The target is a thiol:disulfide interchange protein from Endozoicomonas.

Target sequence: MPLSVMAASFSQGTHYNVLPDFKKSETPEVREAFSVYCPACYQWDQGVVGDLQKRLELKDIPFNQSHVAFMGNYADKISQALAITKGTEKYTPVKKAIFKALQEDRIGDWKKDEDFFKVLAEAGLSKREWTFGVNDPVVRKRMKRWSQLESSVRSVPSFIVNNKYIINLSSIKSFDEFYSLIDYLLEK

Starting minibinder: MKLLHLIFLIFRYFDADEEEQPKIYKKLLVKAKKEGVTVEELKEFLKEMDEMAKKYGFTFRHRR

Computed backbone of the complex, before any changes:
């Protein structure tokens, strides 16, 4: 047995479920659905997301993230900022600055848009870039895709494999099992 | 992140019903001690998760 593959018994309904409204992707992929307002998502961002991304990169498997907007007063604007920066060097700094503001600095929610845009600018996303990005068709398409996933996700963080299989994190006992389940689902 | 080592048991805690939650909480206390997480740190994190779930009407449960 390869060290990266365990002879584990994973079952639908226990360890993962099928998303009925989504078509299985033609090529392997993993997506995280998260919210910057979610304390557990922050723990994952700090300790897991980078390692997961590197593990998948070594296998030439894309790892993507979708921000969900059902939590918090600035959720829609946050999704917009993250969608604008996704796929650029600015994504990670902007994401981490917003997480820090909400989860460590305990700002709660901003009262004035100016204060929110100051956080973005300090992290590298200028108001000018925001204005152009809001109208960018590529960004709009990304926002639509995130919104479609959001309507099917009831909790965060959630991990979706091959656009079809959503992991039941409450059934998982360790990170070794989490990664084994991802590998199992990627081959389905 | 010390809390990350407890994260799966925390998800199980929130997914559990009234009969199972206290049993899982006992397991959380044992594991927190092993990982160097104080009871106060654990309680604060669980409180934050519960408050956000109630405020925004979402769940950490994947099944019921």
């Amino acid at each position: 047995m390869p060290l990266s593959v365990m002879a584990a018994s994973f079952s639908q309904g226990t360890h993962y479920n099928v998303l009925p409204d989504f078509k299985k992707s033609e090529t392997p992929e993993v997506r995280e659905a998260f919210s910057v307002y979610c304390p557990a998502c922050y723990q994952w961002d700090q300790g897991v997301v980078g390692d997961l991304q590197k593990r998948l990169e070594l296998k030439d498997i894309p790892f993507n993230q979708s921000h969900v907007a059902f939590m918090g007063n600035y959720a829609d604007k946050i999704s917009q900022a993250l969608a604008i920066t996704k796929g650029t060097e600015k994504y990670t700094p902007v994401k981490k600055a917003i997480f820090k503001a909400l989860q460590e600095d305990r700002i709660g929610d901003w009262k004035k848009d100016e204060d929110f845009f100051k956080v973005l600018a300090e992290a590298g996303l200028s108001k000018r870039e925001w204005t152009f990005g809001v109208n960018d068709p590529v960004v709009r398409k990304r926002m639509k895709r995130w919104s479609q996933l959001e309507s099917s996700v009831r909790s965060v963080p959630s991990f979706i494999v091959n656009n079809k299989y959503i992991i039941n994190l409450s059934s998982i006992k360790s990170f070794d099992e989490f990664y084994s389940l991802i590998d199992y689902l990627l081959e389905k | 992140m010390k809390l990350l080592h407890l994260i799966f048991l925390i998800f199980r805690y929130f997914d559990a019903d009234e009969e199972e939650q206290p049993k899982i909480y006992k397991k959380l206390l044992v594991k927190a001690k092993k990982e160097g997480v104080t009871v106060e740190e654990l309680k604060e994190f669980l409180k934050e998760m519960d408050e956000m779930a109630k405020k925004y009407g979402f769940t950490f449960r994947h099944r019921r």

All structures and binding outcomes here are computational predictions, not experimental measurements.

The first candidate makes two changes, F8Y and M49F. In the binder's first helix, F8 nestles among the target's W44, I172, K173, S174, F175 and F178; in its third, M49 touches target P39 and A40. The calculation strongly disfavors the pair, so the start remains the reference, the design to beat. No reliable bound arrangement emerges. Burying a hydroxyl among aromatic rings may be costly, but either change could be responsible.

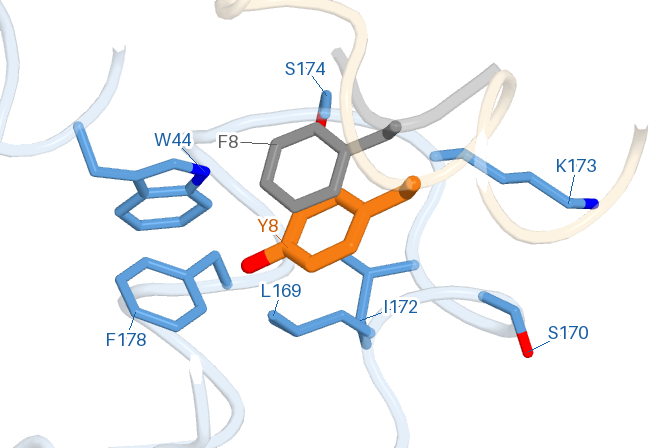
F8Y overlaid on the earlier pose, with the old side chain gray, the new one orange, and target residues including W44, I172 and F178 blue. Only one of the repeated predictions is pictured each time, with dashes for its possible hydrogen bonds; a bond that most other predictions lack is treated as absent in the text.

L3F alters the binder's N-terminal loop, where leucine rests against target Q43. Predicted affinity rises, and this becomes the reference. Phenylalanine keeps the contact and adds a backbone hydrogen bond to Q43, while binder M1 gains one to target Q46. The larger side chain probably helps seat the loop.

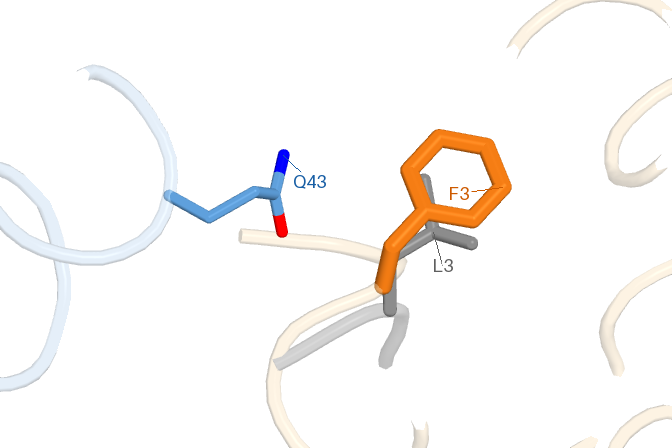
L3F beside target Q43.

Next door, K2G removes a lysine that only grazes target Q43. The change is expected to hurt. Glycine makes no lasting contact, and the backbones of binder M1, F3 and L4 lose their hydrogen bonds to target Q46 and Q43. Added flexibility may loosen the whole terminus.

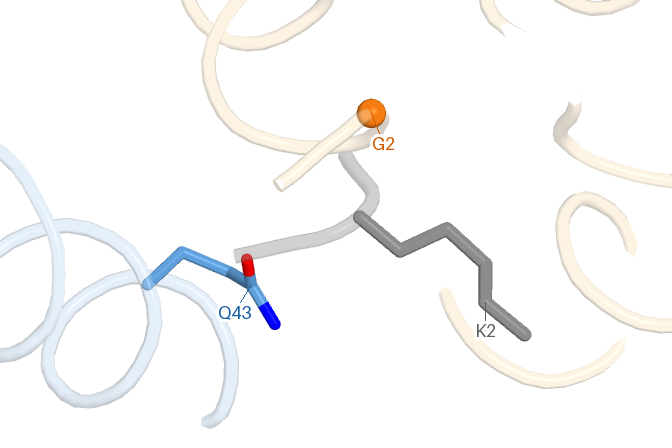
K2G beside target Q43.

L4Y replaces a first-helix leucine that fits against target Q43, G47, V48 and F175 and bonds to Q43 through its backbone. The result is a large predicted loss. Tyrosine retains only V48 and F175, although binder H62 gains a hydrogen bond to target S170. The long ring seems a poor fit for this nonpolar patch.

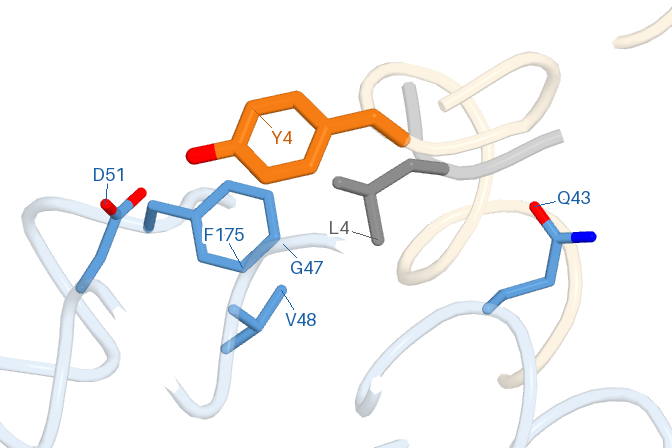
L4Y with target Q43, G47, V48, D51 and F175.

In the third helix, F45I changes a ring lying against target P39 and Q43. Predicted affinity falls sharply. Isoleucine holds no steady contact, and binder M1 loses its bond to target Q46. Both residues are hydrophobic, so the shorter reach is the likely problem.

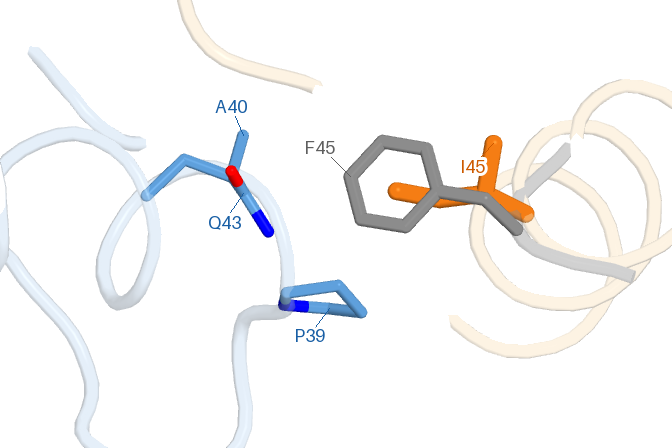
F45I with target P39, A40 and Q43.

I7Y acts on a first-helix isoleucine touching target A40, W44 and F175. This candidate underperforms badly in silico. Tyrosine keeps W44 and hydrogen-bonds to target Q43, but leaves A40 and F175. Binder F3 also parts from Q43, and M1 loses its bond to target Q46, suggesting that the ring displaces the terminal loop.

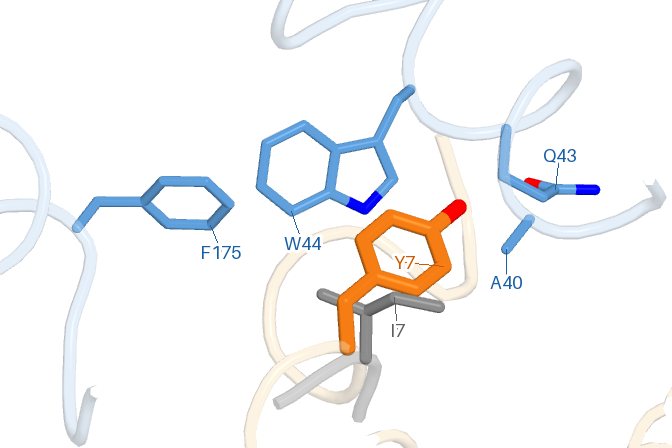
I7Y with target A40, Q43, W44 and F175.

One helical turn along, F11Y adds a hydroxyl to a ring surrounded by target A40, W44, P157, L169 and S170. The calculation favors it, and it joins L3F in the reference. Tyrosine stays against A40, L169 and S170 and hydrogen-bonds to the backbone of target V156. That partner plausibly repays the cost of taking a hydroxyl out of water.

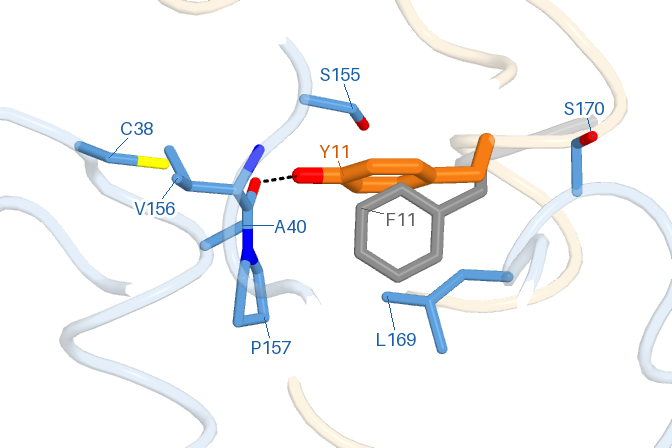
F11Y among target residues including A40, V156, P157, L169 and S170.

L4I swaps the leucine against target Q43, G47, V48 and F175 for its isomer. Predicted affinity holds about level, and the reference stands. Isoleucine preserves the backbone bond to Q43 and trades G47 for target W44. Similar size and hydrophobicity apparently suffice here.

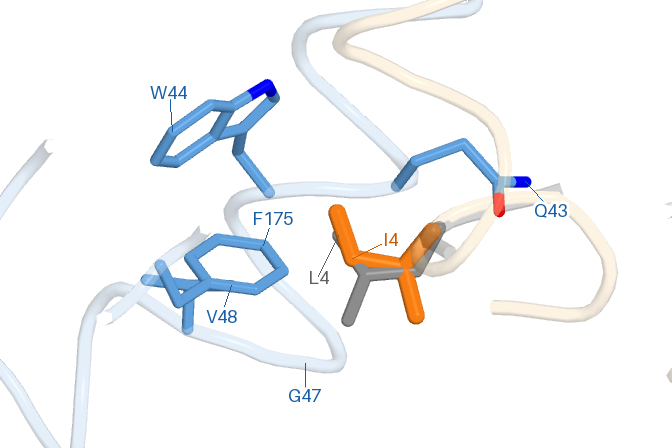
L4I with target Q43, W44, G47, V48 and F175.

M1G strips the side chain from the binder's first residue, which leans on target Q46 and forms a backbone bond with it. This is a predicted loss. The bond survives, but the packing goes, which may explain the cost. Farther away, binder Y11 switches its hydrogen bond from target V156 to W44.

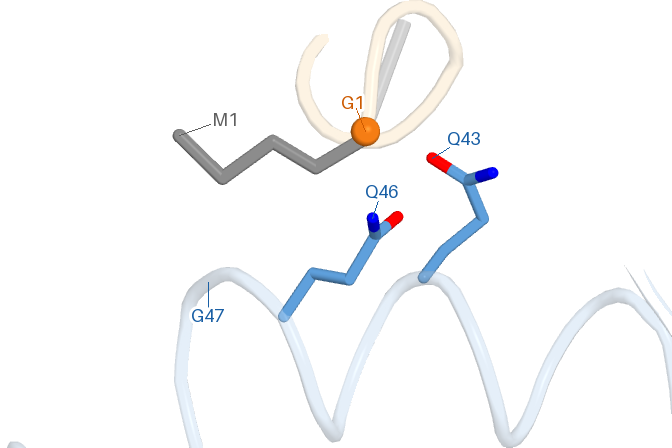
M1G with target Q43, Q46 and G47.

L4K puts lysine where leucine meets target Q43, G47, V48 and F175. It is expected to hurt considerably. Only the F175 contact remains, and binder M1 and K2 lose their backbone bonds to the target. A charge is probably unwelcome on a patch that accepts leucine and isoleucine.

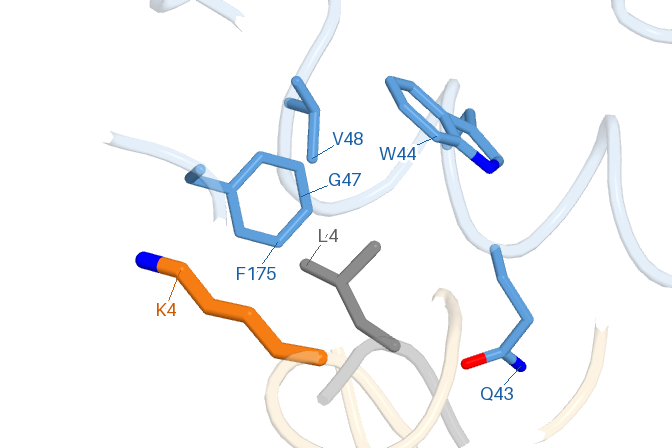
L4K with target Q43, W44, G47, V48 and F175.

T59D lies in the binder's C-terminal loop, where threonine hydrogen-bonds to target R154 and S155, largely through backbone atoms. The calculation disfavors it. Aspartate merely brushes those residues and forms no salt bridge with the arginine. Threonine's branched shape may favor the extended backbone needed for this pairing.

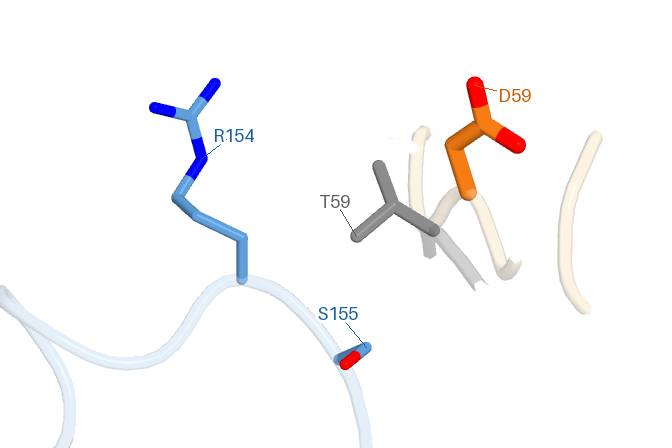
T59D with target R154 and S155.

F3Y and F58H together alter both terminal loops. Binder F3 packs against and bonds to target Q43, while F58 touches target M71, S155 and V156. The prediction is essentially unchanged, and neither is kept. Y3 behaves like phenylalanine. H58 trades M71 for target F70 and bonds to the V156 backbone as binder Y11 gives up that partner, so the effects may offset each other.

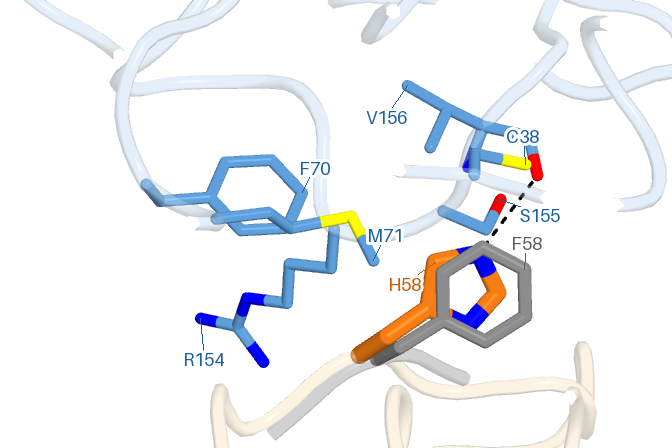
F58H among target residues including F70, M71, S155 and V156.

L4I returns, now with H62V. Leucine has its usual contacts around target V48, and the loop histidine touches target S155, I166 and N168, with hydrogen bonds to S158 and N168. The candidate roughly ties in silico, leaving the reference in place. I4 again picks up target W44. V62 loses S155 and S158 but keeps I166 and N168 and adds a backbone bond to target N17, perhaps an even trade.

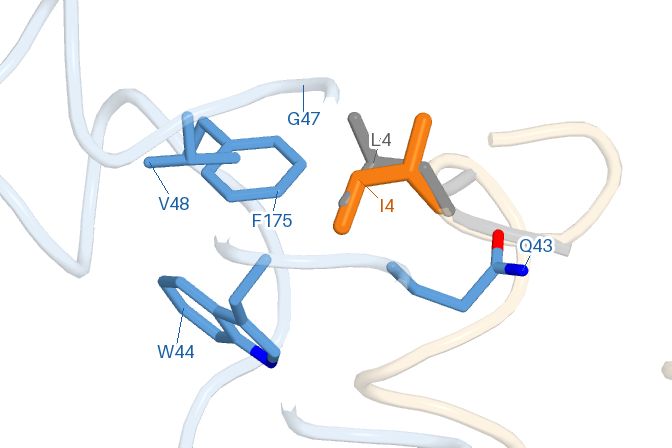
L4I in the paired candidate, with target Q43, W44, G47, V48 and F175.

F60Y and R63F both fall in the C-terminal loop, where F60 makes a backbone bond to target S170 and R63 scarcely reaches target N17. The pair is a predicted gain, and both enter the reference. F63 spreads over target G13, T14, Y16, N17 and N168, whereas Y60 only skims target C38, P39, S155 and V156. Binder K55 also gains a salt bridge to target D109. The broader packing may help, but neither change can be credited alone.

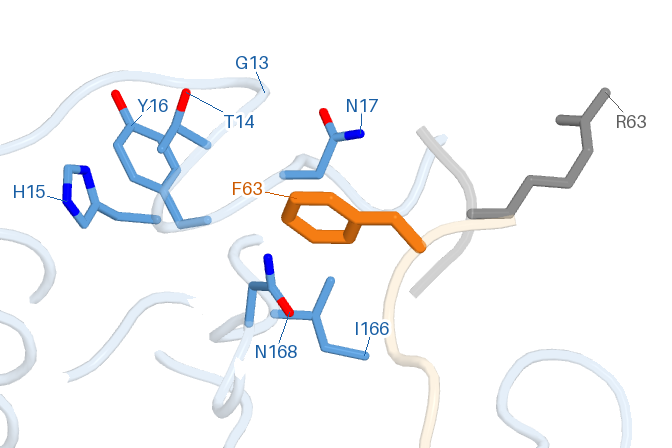
R63F among target residues including G13, T14, Y16, N17 and N168.

Y60S shrinks the tyrosine that lightly touches target C38, P39, S155 and V156. Predicted affinity falls steeply. Serine has no persistent contact, binder Y11 loses its bond to target V156, and binder E48 leaves target P39. The ring's sparse contacts do not explain so large an effect; it may brace the binder's own structure.

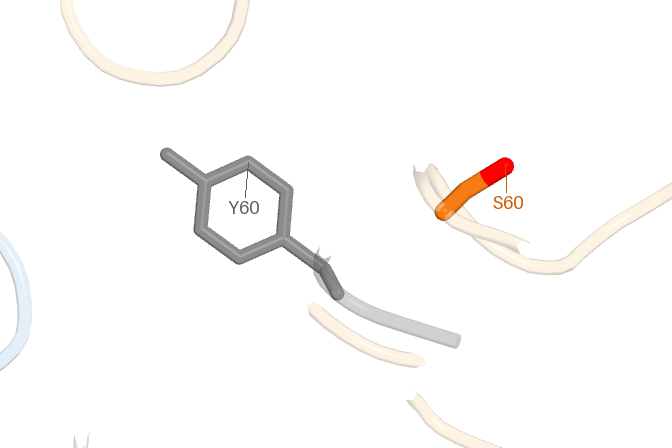
Y60S with the old binder overlaid on the new pose and no target residue near enough to draw.

M1E and F63Q change opposite ends of the binder: M1 sits against target Q46 and G47, and F63 covers the patch around target Y16 and N17. The calculation is about neutral, so the reference stays. E1 keeps Q46 and bonds to the G47 backbone. Q63 touches target I166 and hydrogen-bonds to N17, S152 and R154. Polar contacts may substitute for aromatic packing, or the two changes may cancel.

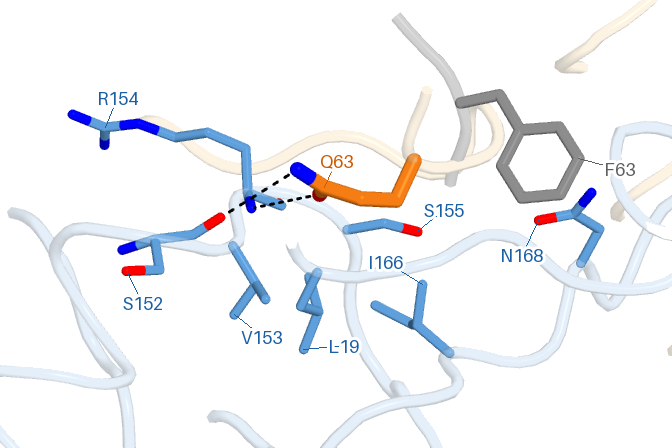
F63Q among target residues including S152, R154, I166 and N168.

Y56W is paired with H62F. In the third helix, Y56 touches target Y37 and G72 and hydrogen-bonds to M71 and D109; binder H62 lies among target S155, S158, I166, N168 and L169 and bonds to the P157 backbone. The candidate underperforms in silico. W56 rests on target M71, G72 and N73, and F62 shifts toward target Y16 and N17. Neither retains a hydrogen bond, a plausible cost that cannot be divided between them.

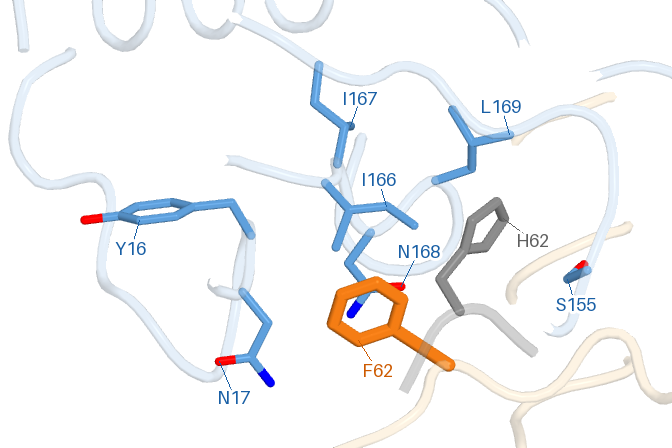
H62F among target residues including Y16, N17, I166, I167 and N168.

T59N comes with F63I. Binder T59 pairs its backbone with those of target R154 and V156, and F63 spans target G13, T14, Y16, N17 and N168. The combination is expected to hurt. N59 makes only glancing contact, and I63 keeps just N17 and N168. The lost pairing echoes T59D, though reduced packing could also contribute.

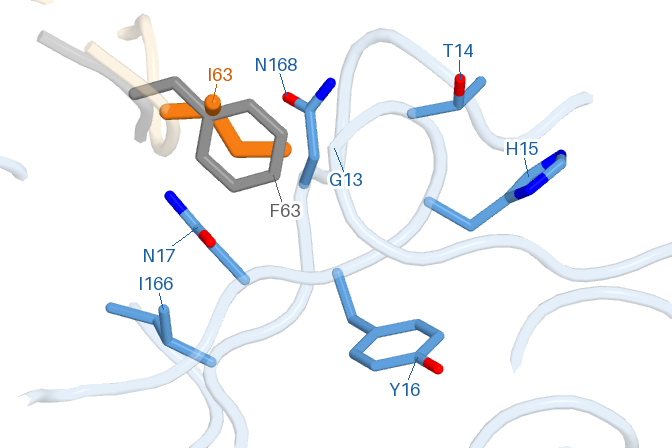
F63I among target residues including G13, T14, Y16, N17 and N168.

The best design overall carries L3F, F11Y, F60Y and R63F, and it far outperforms the start in silico.

Final sequence: MKFLHLIFLIYRYFDADEEEQPKIYKKLLVKAKKEGVTVEELKEFLKEMDEMAKKYGFTYRHFR

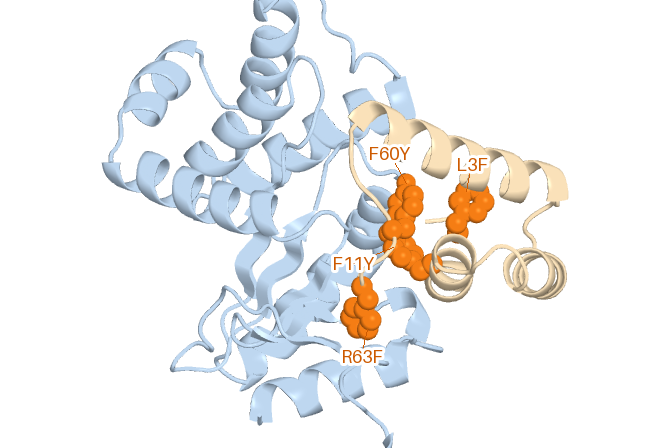
The final complex, with the target pale blue, the binder pale orange, and side chains that differ from the start as orange spheres.

The predictions favor a binder whose first helix closely fits the hydrophobic surface around target W44, V48 and F175. That means leucine or isoleucine at position 4, isoleucine at 7, probably phenylalanine at 8, and tyrosine at 11 to reach the target's V156 backbone. Ahead of the helix, they favor an aromatic residue at 3 and no glycine at 1 or 2, with the loop's backbone bonded to target Q43 and Q46.

Across the rest of the interface, they favor phenylalanine at 45 against target P39, threonine at 59 for backbone pairing with target R154 and V156, and tyrosine over a small residue at 60. Evidence for tyrosine at 56 and phenylalanine at 63 comes only from paired changes, which also suggest some latitude at 58, 62 and 63. The main things to avoid are extra bulk at 4 or 7, a positive charge at 4, shorter side chains at 45 or 60, and changes that disturb the backbone hydrogen bonds of either terminal loop.